# Mutating a minibinder against a DUF2622 protein

The target is a DUF2622 domain-containing protein from Enterobacterales.

Target sequence: MAIYTVRVVLRGAEWDTYEKLHESMQASGYTREVTSDDGVVFKLPDAEYVTTKSIDVYQVRDEVLRIAKTYNFDPQVLVTEAVQWAWALQKA

Starting binder: GKLLVTVEAKNASDDATKLILPYQKASGKSAIVEAEVSSITGGVAVASAEIDAKDYKVQGAAFLTKNFKPASDEEDIVIRKKLIQ

A model of the two together, with the target as the first chain:
Amino acid sequence: MAIYTVRVVLRGAEWDTYEKLHESMQASGYTREVTSDDGVVFKLPDAEYVTTKSIDVYQVRDEVLRIAKTYNFDPQVLVTEAVQWAWALQKA
Amino acid sequence: GKLLVTVEAKNASDDATKLILPYQKASGKSAIVEAEVSSITGGVAVASAEIDAKDYKVQGAAFLTKNFKPASDEEDIVIRKKLIQ
């Protein structure tokens, strides 16, 4: 199991298209929230997602790209496997 | 004027419920239109949607389940366009 952060940009899209993207991303296990070890939930910045999966970084990229192409013909997708992470975010 | 876009997918999931069509507006911004699946017969899902005829860059289509999961593969999609009105 590895933790991935994902950033998705739908080029030229407005907020309502992003809301639909969030639904599809959530359905595939990508959330816009992180939970601390203490169980506190925080909101990720706009256009950021997190997932924990056993597939590799390339498979995560391909999965997210397929989802993003539902909503935009030329989306940008960046996936990073977290070795270590830290945040300063607002509570959900 | 309107552009009628009809989309068919072979080998679609029996629970396909919606079609999403990304397109580019004349302004250069991107948008989507949604449509309900009208039929699934013999594994072929069909849906249609209308967009303004000036919005001419339809470059893909996806069928989804009610749970936002893919209901068809990209290579099984056929898109047909007809100018109306």
């Amino acid at each position: 199991m590895a933790i991935y952060t994902v950033r998705v940009v739908l080029r030229g899209a407005e907020w309502d298209t992003y809301e639909k993207l969030h639904e599809s991303m959530q359905a595939s296990g990508y959330t816009r929230e992180v939970t601390s070890d203490d169980g506190v939930v925080f909101k990720l910045p706009d256009a950021e997602y997190v997932t924990t999966k056993s597939i590799d970084v390339y498979q995560v990229r391909d999965e997210v790209l397929r989802i993003a192409k539902t909503y935009n013909f030329d989306p940008q997708v960046l996936v990073t496997e977290a070795v270590q992470w830290a945040w300063a975010l607002q509570k959900a | 004027g309107k552009l009628l876009v009809t989309v068919e997918a072979k080998n679609a999931s029996d629970d396909a419920t919606k079609l999403i069509l990304p397109y580019q507006k004349a302004s250069g911004k991107s948008a989507i239109v949604e449509a309900e699946v009208s039929s699934i017969t013999g594994g072929v899902a069909v849906a249609s949607a209308e967009i303004d005829a000036k919005d001419y860059k339809v470059q893909g289509a996806a069928f989804l389940t009610k749970n936002f999961k893919p209901a068809s593969d990209e290579e099984d999609i056929v898109i047909r366009k007809k100018l109306i009105q």

Every structure and binding effect described here is computed rather than measured.

## Trial 1: K29L/A31I

What happens when the binder's third strand becomes more hydrophobic? Binding is predicted to diminish. Leu29 still meets target Glu14, but without lysine's complementary charge, and Ile31 finds no lasting partner. Between them, binder Ser30 loses hydrogen bonds to target Gly12, Ala13 and Asn72.

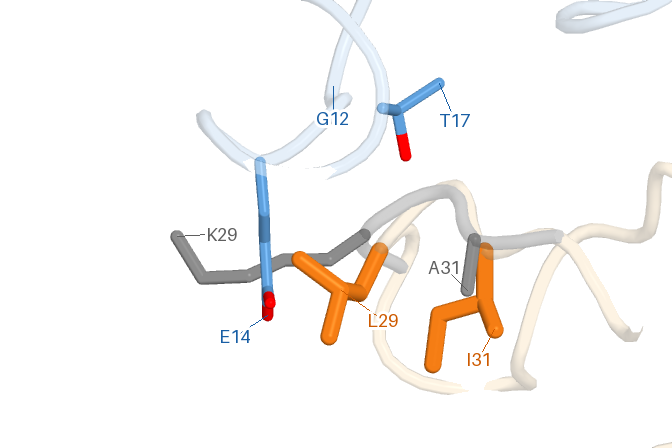
K29L/A31I near target Gly12, Glu14 and Thr17, with old side chains gray, new ones orange and target residues blue. The close-ups each come from a single predicted structure, whose polar contacts are dashed; a bond that most other predictions lack is treated as absent in the text.

## Trial 2: I32K/K69Y

How does the starting design, still the parent, take these mutations? They are expected to hurt badly, and no reliable complex emerges. Binder Ile32 had rested against target Lys20 and Tyr71, where a lysine may face repulsion. Replacing binder Lys69 also risks its hydrogen bond to target Ala27.

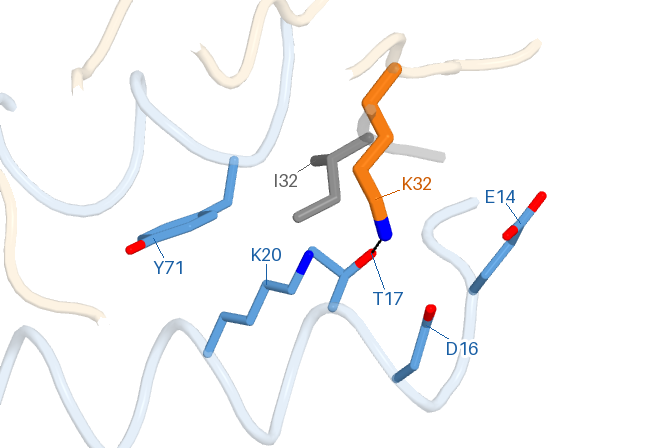
I32K near target Thr17, Lys20 and Tyr71.

## Trial 3: K29R/E34Y/N67M

What do three larger side chains do? Predicted binding diminishes sharply, and the binder's placement becomes uncertain. Arg29 preserves the charge near target Glu14, and binder Asn67 had only grazed target Ala27, so one suspect is the loss of Glu34's salt bridge to target Lys20.

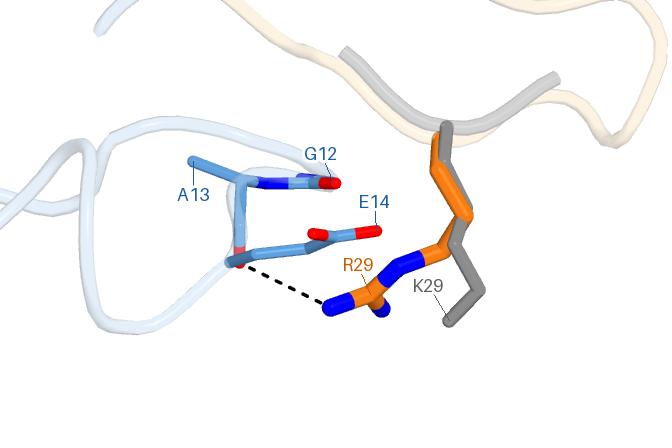
K29R near target Gly12, Ala13 and Glu14.

## Trial 4: I20V/P22A/P70V/S72E

What if the second strand and the binder's loop change together? This is expected to hurt greatly, leaving no dependable pose. The smaller Val20 and Ala22 may cover target Thr70 and Tyr71 poorly, though the loop mutations also replace residues that held target Arg66.

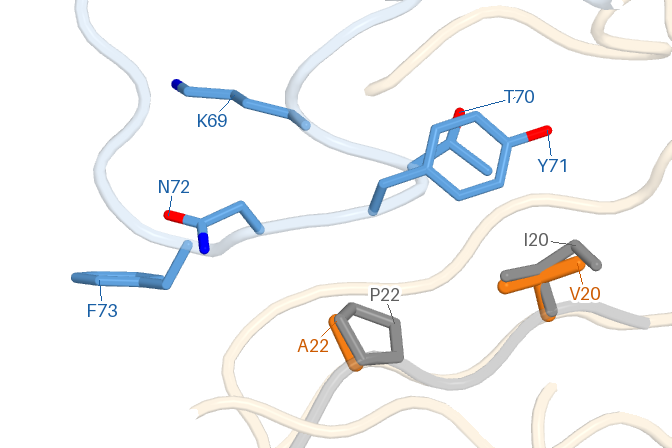
P22A and I20V near target Thr70, Tyr71 and Asn72.

## Trial 5: L64S/F68H/P70Y

How do more polar residues fare here? They are predicted to diminish binding. Binder Tyr70 gains hydrogen bonds to target Arg66, Ile67 and Thr70, but Ser64 gives up leucine's contact with that threonine, and His68 loses target Ser24. The new bonds apparently cannot repay the lost packing.

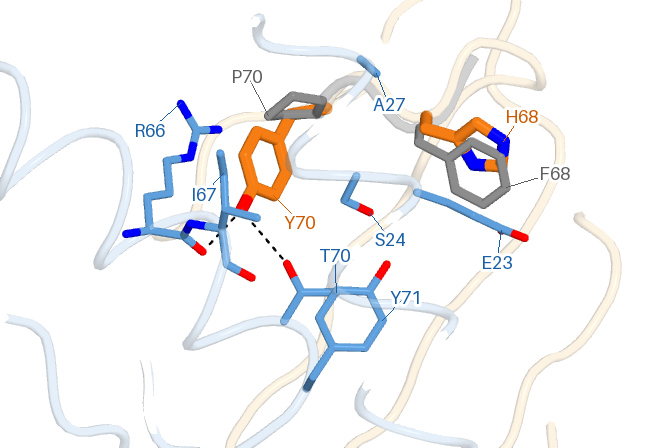
F68H and P70Y near target Glu23, Ser24, Arg66 and Ile67.

## Trial 6: I20Q/P22Y/I32H

What follows from placing polar groups around target Tyr71? A steep drop in binding is predicted, with no clear docking arrangement. All three original binder residues lay against that tyrosine, so the mutations probably disrupt a shared hydrophobic patch.

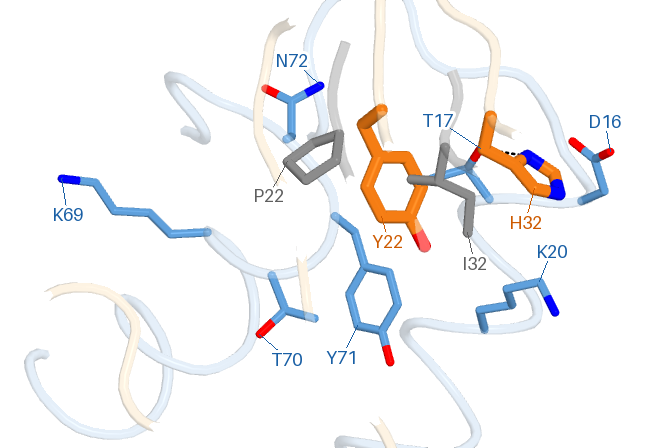
P22Y and I32H near target Lys20, Thr70 and Tyr71.

## Trial 7: Q59P/F68N

Does this pair help or hurt? It is expected to hurt, and the pose is unresolved. Binder Gln59 had touched target Phe73, and Phe68 target Glu23 and Ser24. Proline may distort the strand, while asparagine offers less packing surface.

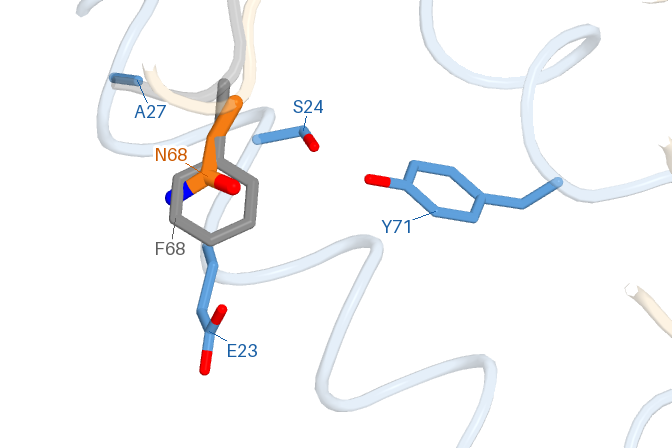
F68N near target Glu23, Ser24 and Ala27.

## Trial 8: F68I/D73L

What comes of aliphatic residues in the loop? Predicted binding is essentially unchanged, and the parent stays. Ile68 keeps the contacts with target Glu23 and Ser24. Leu73 forfeits the salt bridge to target Arg66, perhaps offset by a new one between binder Glu74 and target Lys69.

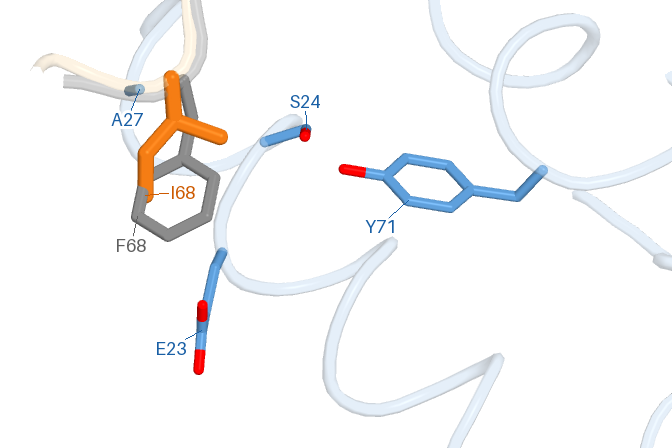
F68I near target Glu23, Ser24 and Ala27.

## Trial 9: Q24E/F68K

How does adding an acid and a base turn out? The pair is predicted to diminish binding. Lys68 forms a salt bridge with target Glu23, and Glu24 stays against target Phe73. However, binder Gln59 leaves that phenylalanine, while Ala62 and Leu64 leave target Thr70, which may outweigh the gain.

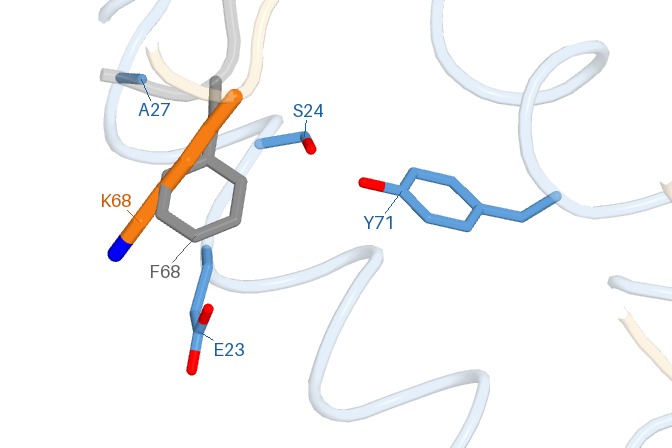
F68K near target Glu23, Ser24 and Ala27.

## Trial 10: Q24L/S30I/E34K

What about two hydrophobic substitutions and a charge reversal? They are expected to hurt severely, and no convincing complex forms. Ile30 lacks serine's hydrogen-bonding hydroxyl, and Lys34 puts a like charge where glutamate paired with target Lys20. The effect of Leu24, at a position facing target Phe73, is unclear.

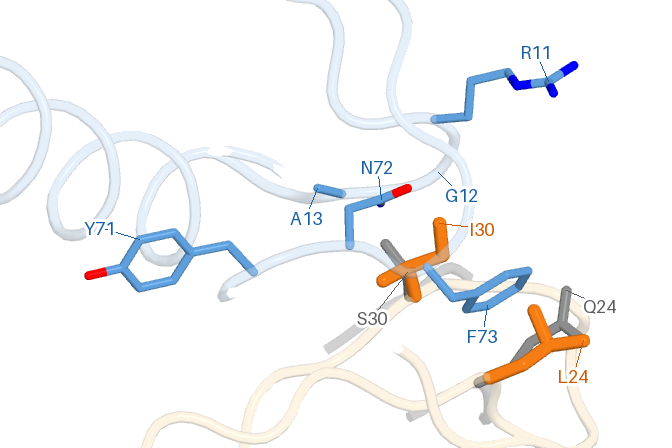
S30I and Q24L laid onto the parent's pose, near target Gly12, Asn72 and Phe73.

## Trial 11: P22H/S30Q/K57R

How do these larger polar residues fare? They are predicted to boost binding, and the variant becomes the parent. His22 hydrogen-bonds to the backbone of target Thr70 and reaches target Phe73, which proline did not. Gln30 keeps the backbone pairing with target Gly12 but trades serine's other hydrogen bonds for packing. Arg57 makes no lasting contact. The histidine's reach may explain the gain, but is not tested alone.

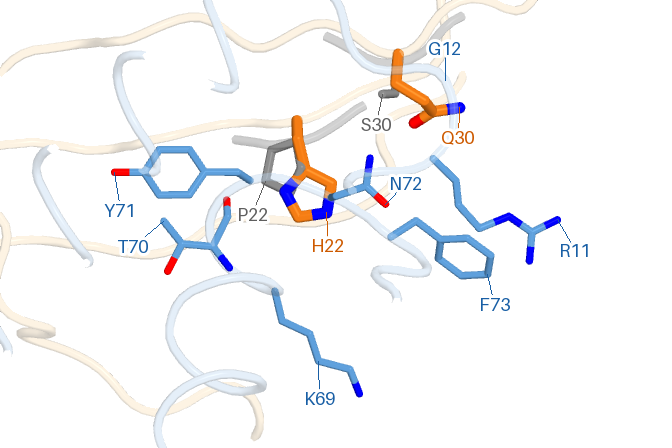
S30Q and P22H near target Gly12, Thr70 and Phe73.

## Trial 12: K25Y/A62Y/F68V/E74D

What do two tyrosines and two shorter loop side chains do? Predicted binding falls steeply, and the pose is uncertain. Tyr25 cannot keep lysine's salt bridge to target Glu14, and Tyr62 may crowd target Thr70, where alanine fitted. Val68 may also cover less of target Glu23 and Ser24.

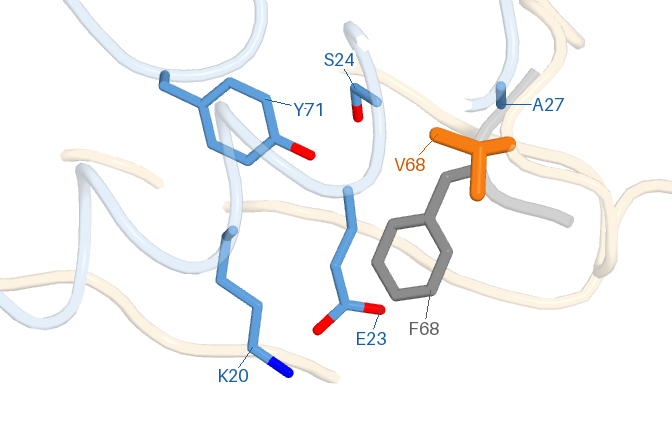
F68V laid onto the parent's pose, near target Glu23 and Ser24.

## Trial 13: Q59D/F68K

What if Lys68 returns with a different partner? This pair is expected to help and is carried forward. Lys68 adds a salt bridge to target Glu23 and a backbone hydrogen bond to target Ser24, while Asp59 stays against target Phe73. Unlike in trial 9, the binder's sixth strand keeps its contacts, which may let the salt bridge pay off.

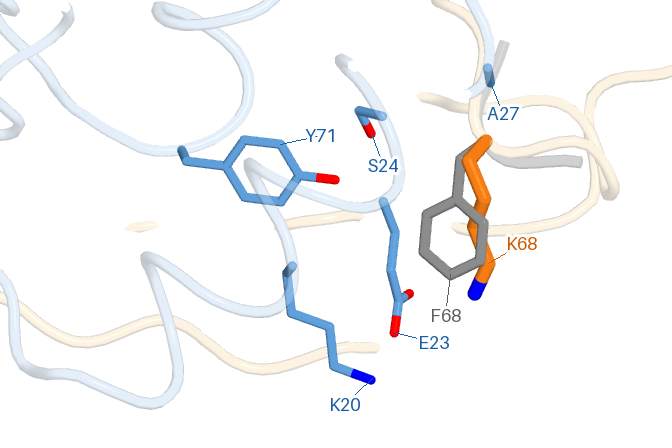
F68K near target Lys20, Glu23 and Ser24.

## Trial 14: H22T/Q30S/D59Q/K68N

What happens when four recently mutated positions change again? The set is predicted to diminish binding greatly. Of histidine's partners, Thr22 retains only target Tyr71, and Asn68 loses the salt bridge to target Glu23. Binder positions 30 and 59 keep their contacts, making them less likely causes.

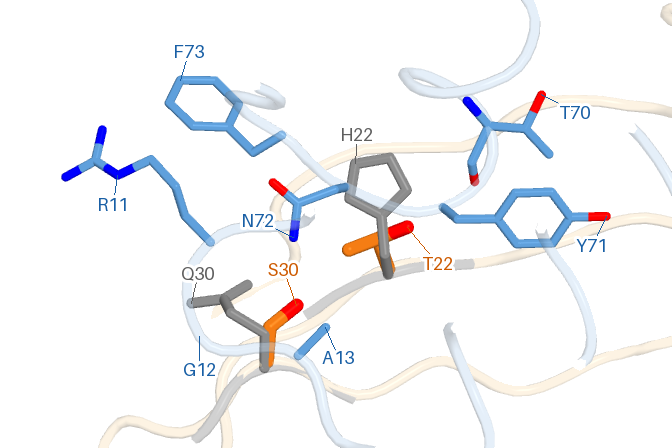
Q30S and H22T near target Gly12, Tyr71 and Phe73.

## Trial 15: Q30S/T41K/Y56N/K69L

How does Ser30 fare in other company? A boost in binding is predicted, making this the parent. Ser30 regains hydrogen bonds to target Asn72 and the backbone of target Arg11 and Ala13, a plausible source of the gain. Leu69 touches target Ala27 as lysine did, while Lys41 and Asn56 have no steady target partners.

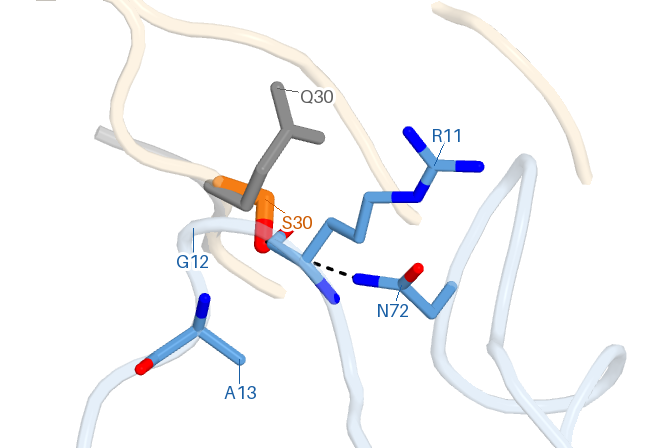
Q30S near target Arg11, Gly12, Ala13 and Asn72.

## Trial 16: I20A/D59E

What if one side chain shrinks and another lengthens? This is expected to hurt badly. Ala20 only brushes target Thr70 and Tyr71, whereas Glu59 still meets target Phe73. Binder Ser30 also sheds hydrogen bonds and Glu34 its salt bridge, suggesting that isoleucine's bulk helps seat the wider interface.

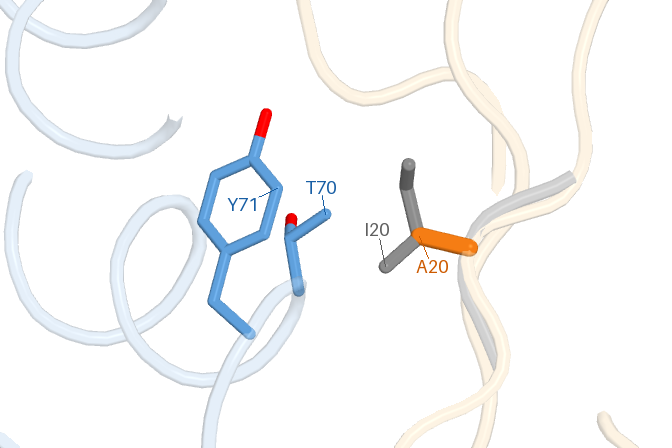
I20A near target Thr70 and Tyr71.

## Trial 17: I20T/D59E/S72G/E74D

How does threonine at position 20 do alongside three other mutations? Binding is predicted to diminish sharply, without a trustworthy pose. Thr20 offers target Thr70 and Tyr71 less hydrophobic surface. Gly72 may loosen the loop at target Arg66, and Asp74 may fall short of target Lys69.

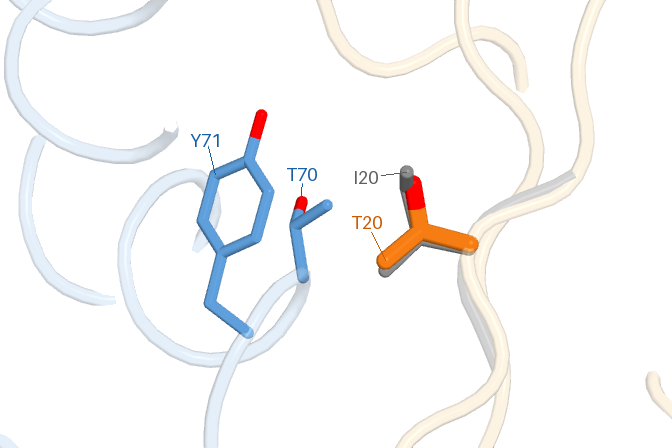
I20T near target Thr70 and Tyr71.

## Trial 18: H22G/K68N

What does trimming positions 22 and 68 do? It is expected to hurt greatly, and the binder cannot be placed reliably. Gly22 has no ring to lay against target Tyr71, Asn72 and Phe73, and Asn68 no charge for target Glu23. Either loss could contribute.

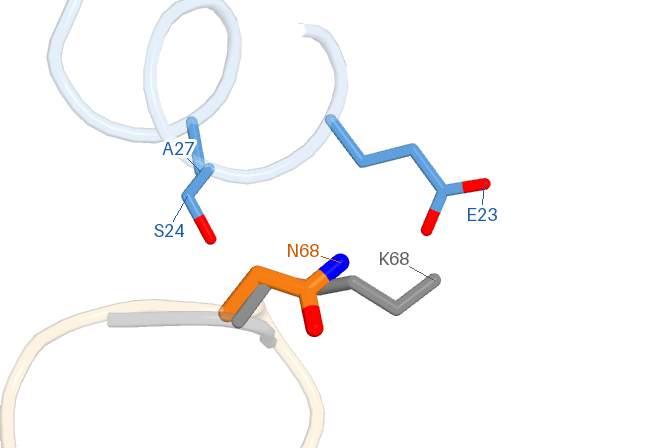
K68N near target Glu23, Ser24 and Ala27.

## Trial 19: H22D/I32L

What results from pairing an aspartate with a conservative swap? Predicted binding diminishes substantially. Asp22 hydrogen-bonds to the backbone of target Phe73 but loses histidine's packing, and binder Ser30 loses bonds to target Arg11 and Asn72. Leu32 retains target Lys20 and Tyr71, so H22D seems the likelier cause.

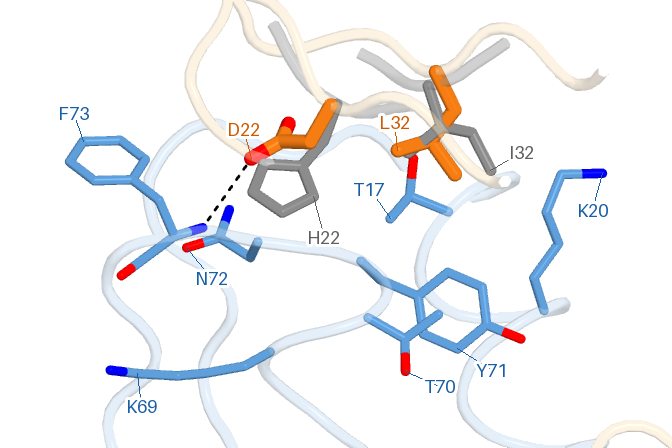
H22D/I32L near target Lys20, Tyr71, Asn72 and Phe73.

## The design with P22H/T41K/Y56N/K57R/Q59D/F68K/K69L

The best design comes from trial 15 and is predicted to bind far better than the start, with a confidently modelled interface.

Final sequence: GKLLVTVEAKNASDDATKLILHYQKASGKSAIVEAEVSSIKGGVAVASAEIDAKDNRVDGAAFLTKNKLPASDEEDIVIRKKLIQ

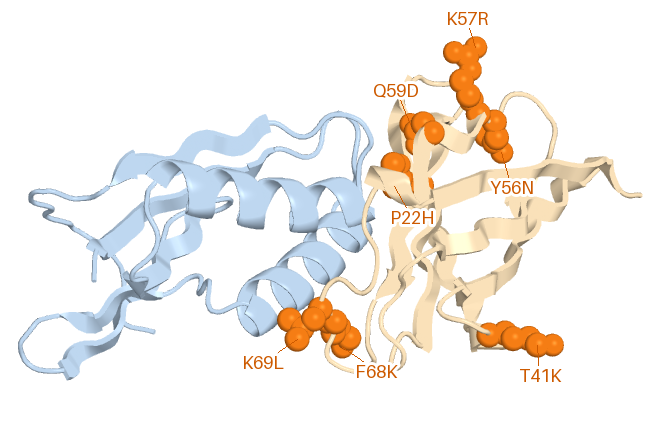
The final complex, with the target pale blue, the binder pale orange and side chains that differ from the start as orange spheres.

## What this target wants

The predictions favor hydrophobic cover for target Thr70 and Tyr71, supplied by binder Ile20, Ile32, Ala62 and Leu64. Beside these, they favor histidine at binder position 22, combining ring packing with a hydrogen bond to the target backbone. Serine at 30 suits the target's Arg11 to Ala13 loop, though glutamine is tolerated.

Around this patch, the favored design matches charges: binder Lys25, Glu34, Lys68, Asp73 and Glu74 pair with target Glu14, Lys20, Glu23, Arg66 and Lys69, respectively. Binder Asp73 appears replaceable, and Lys68 accompanies a gain only when the sixth strand stays in contact.

The predictions argue against smaller or polar residues at binder position 20, small replacements for His22, polar residues at 32 and removing the acid at 34. Because every trial combines mutations, these preferences remain inferences.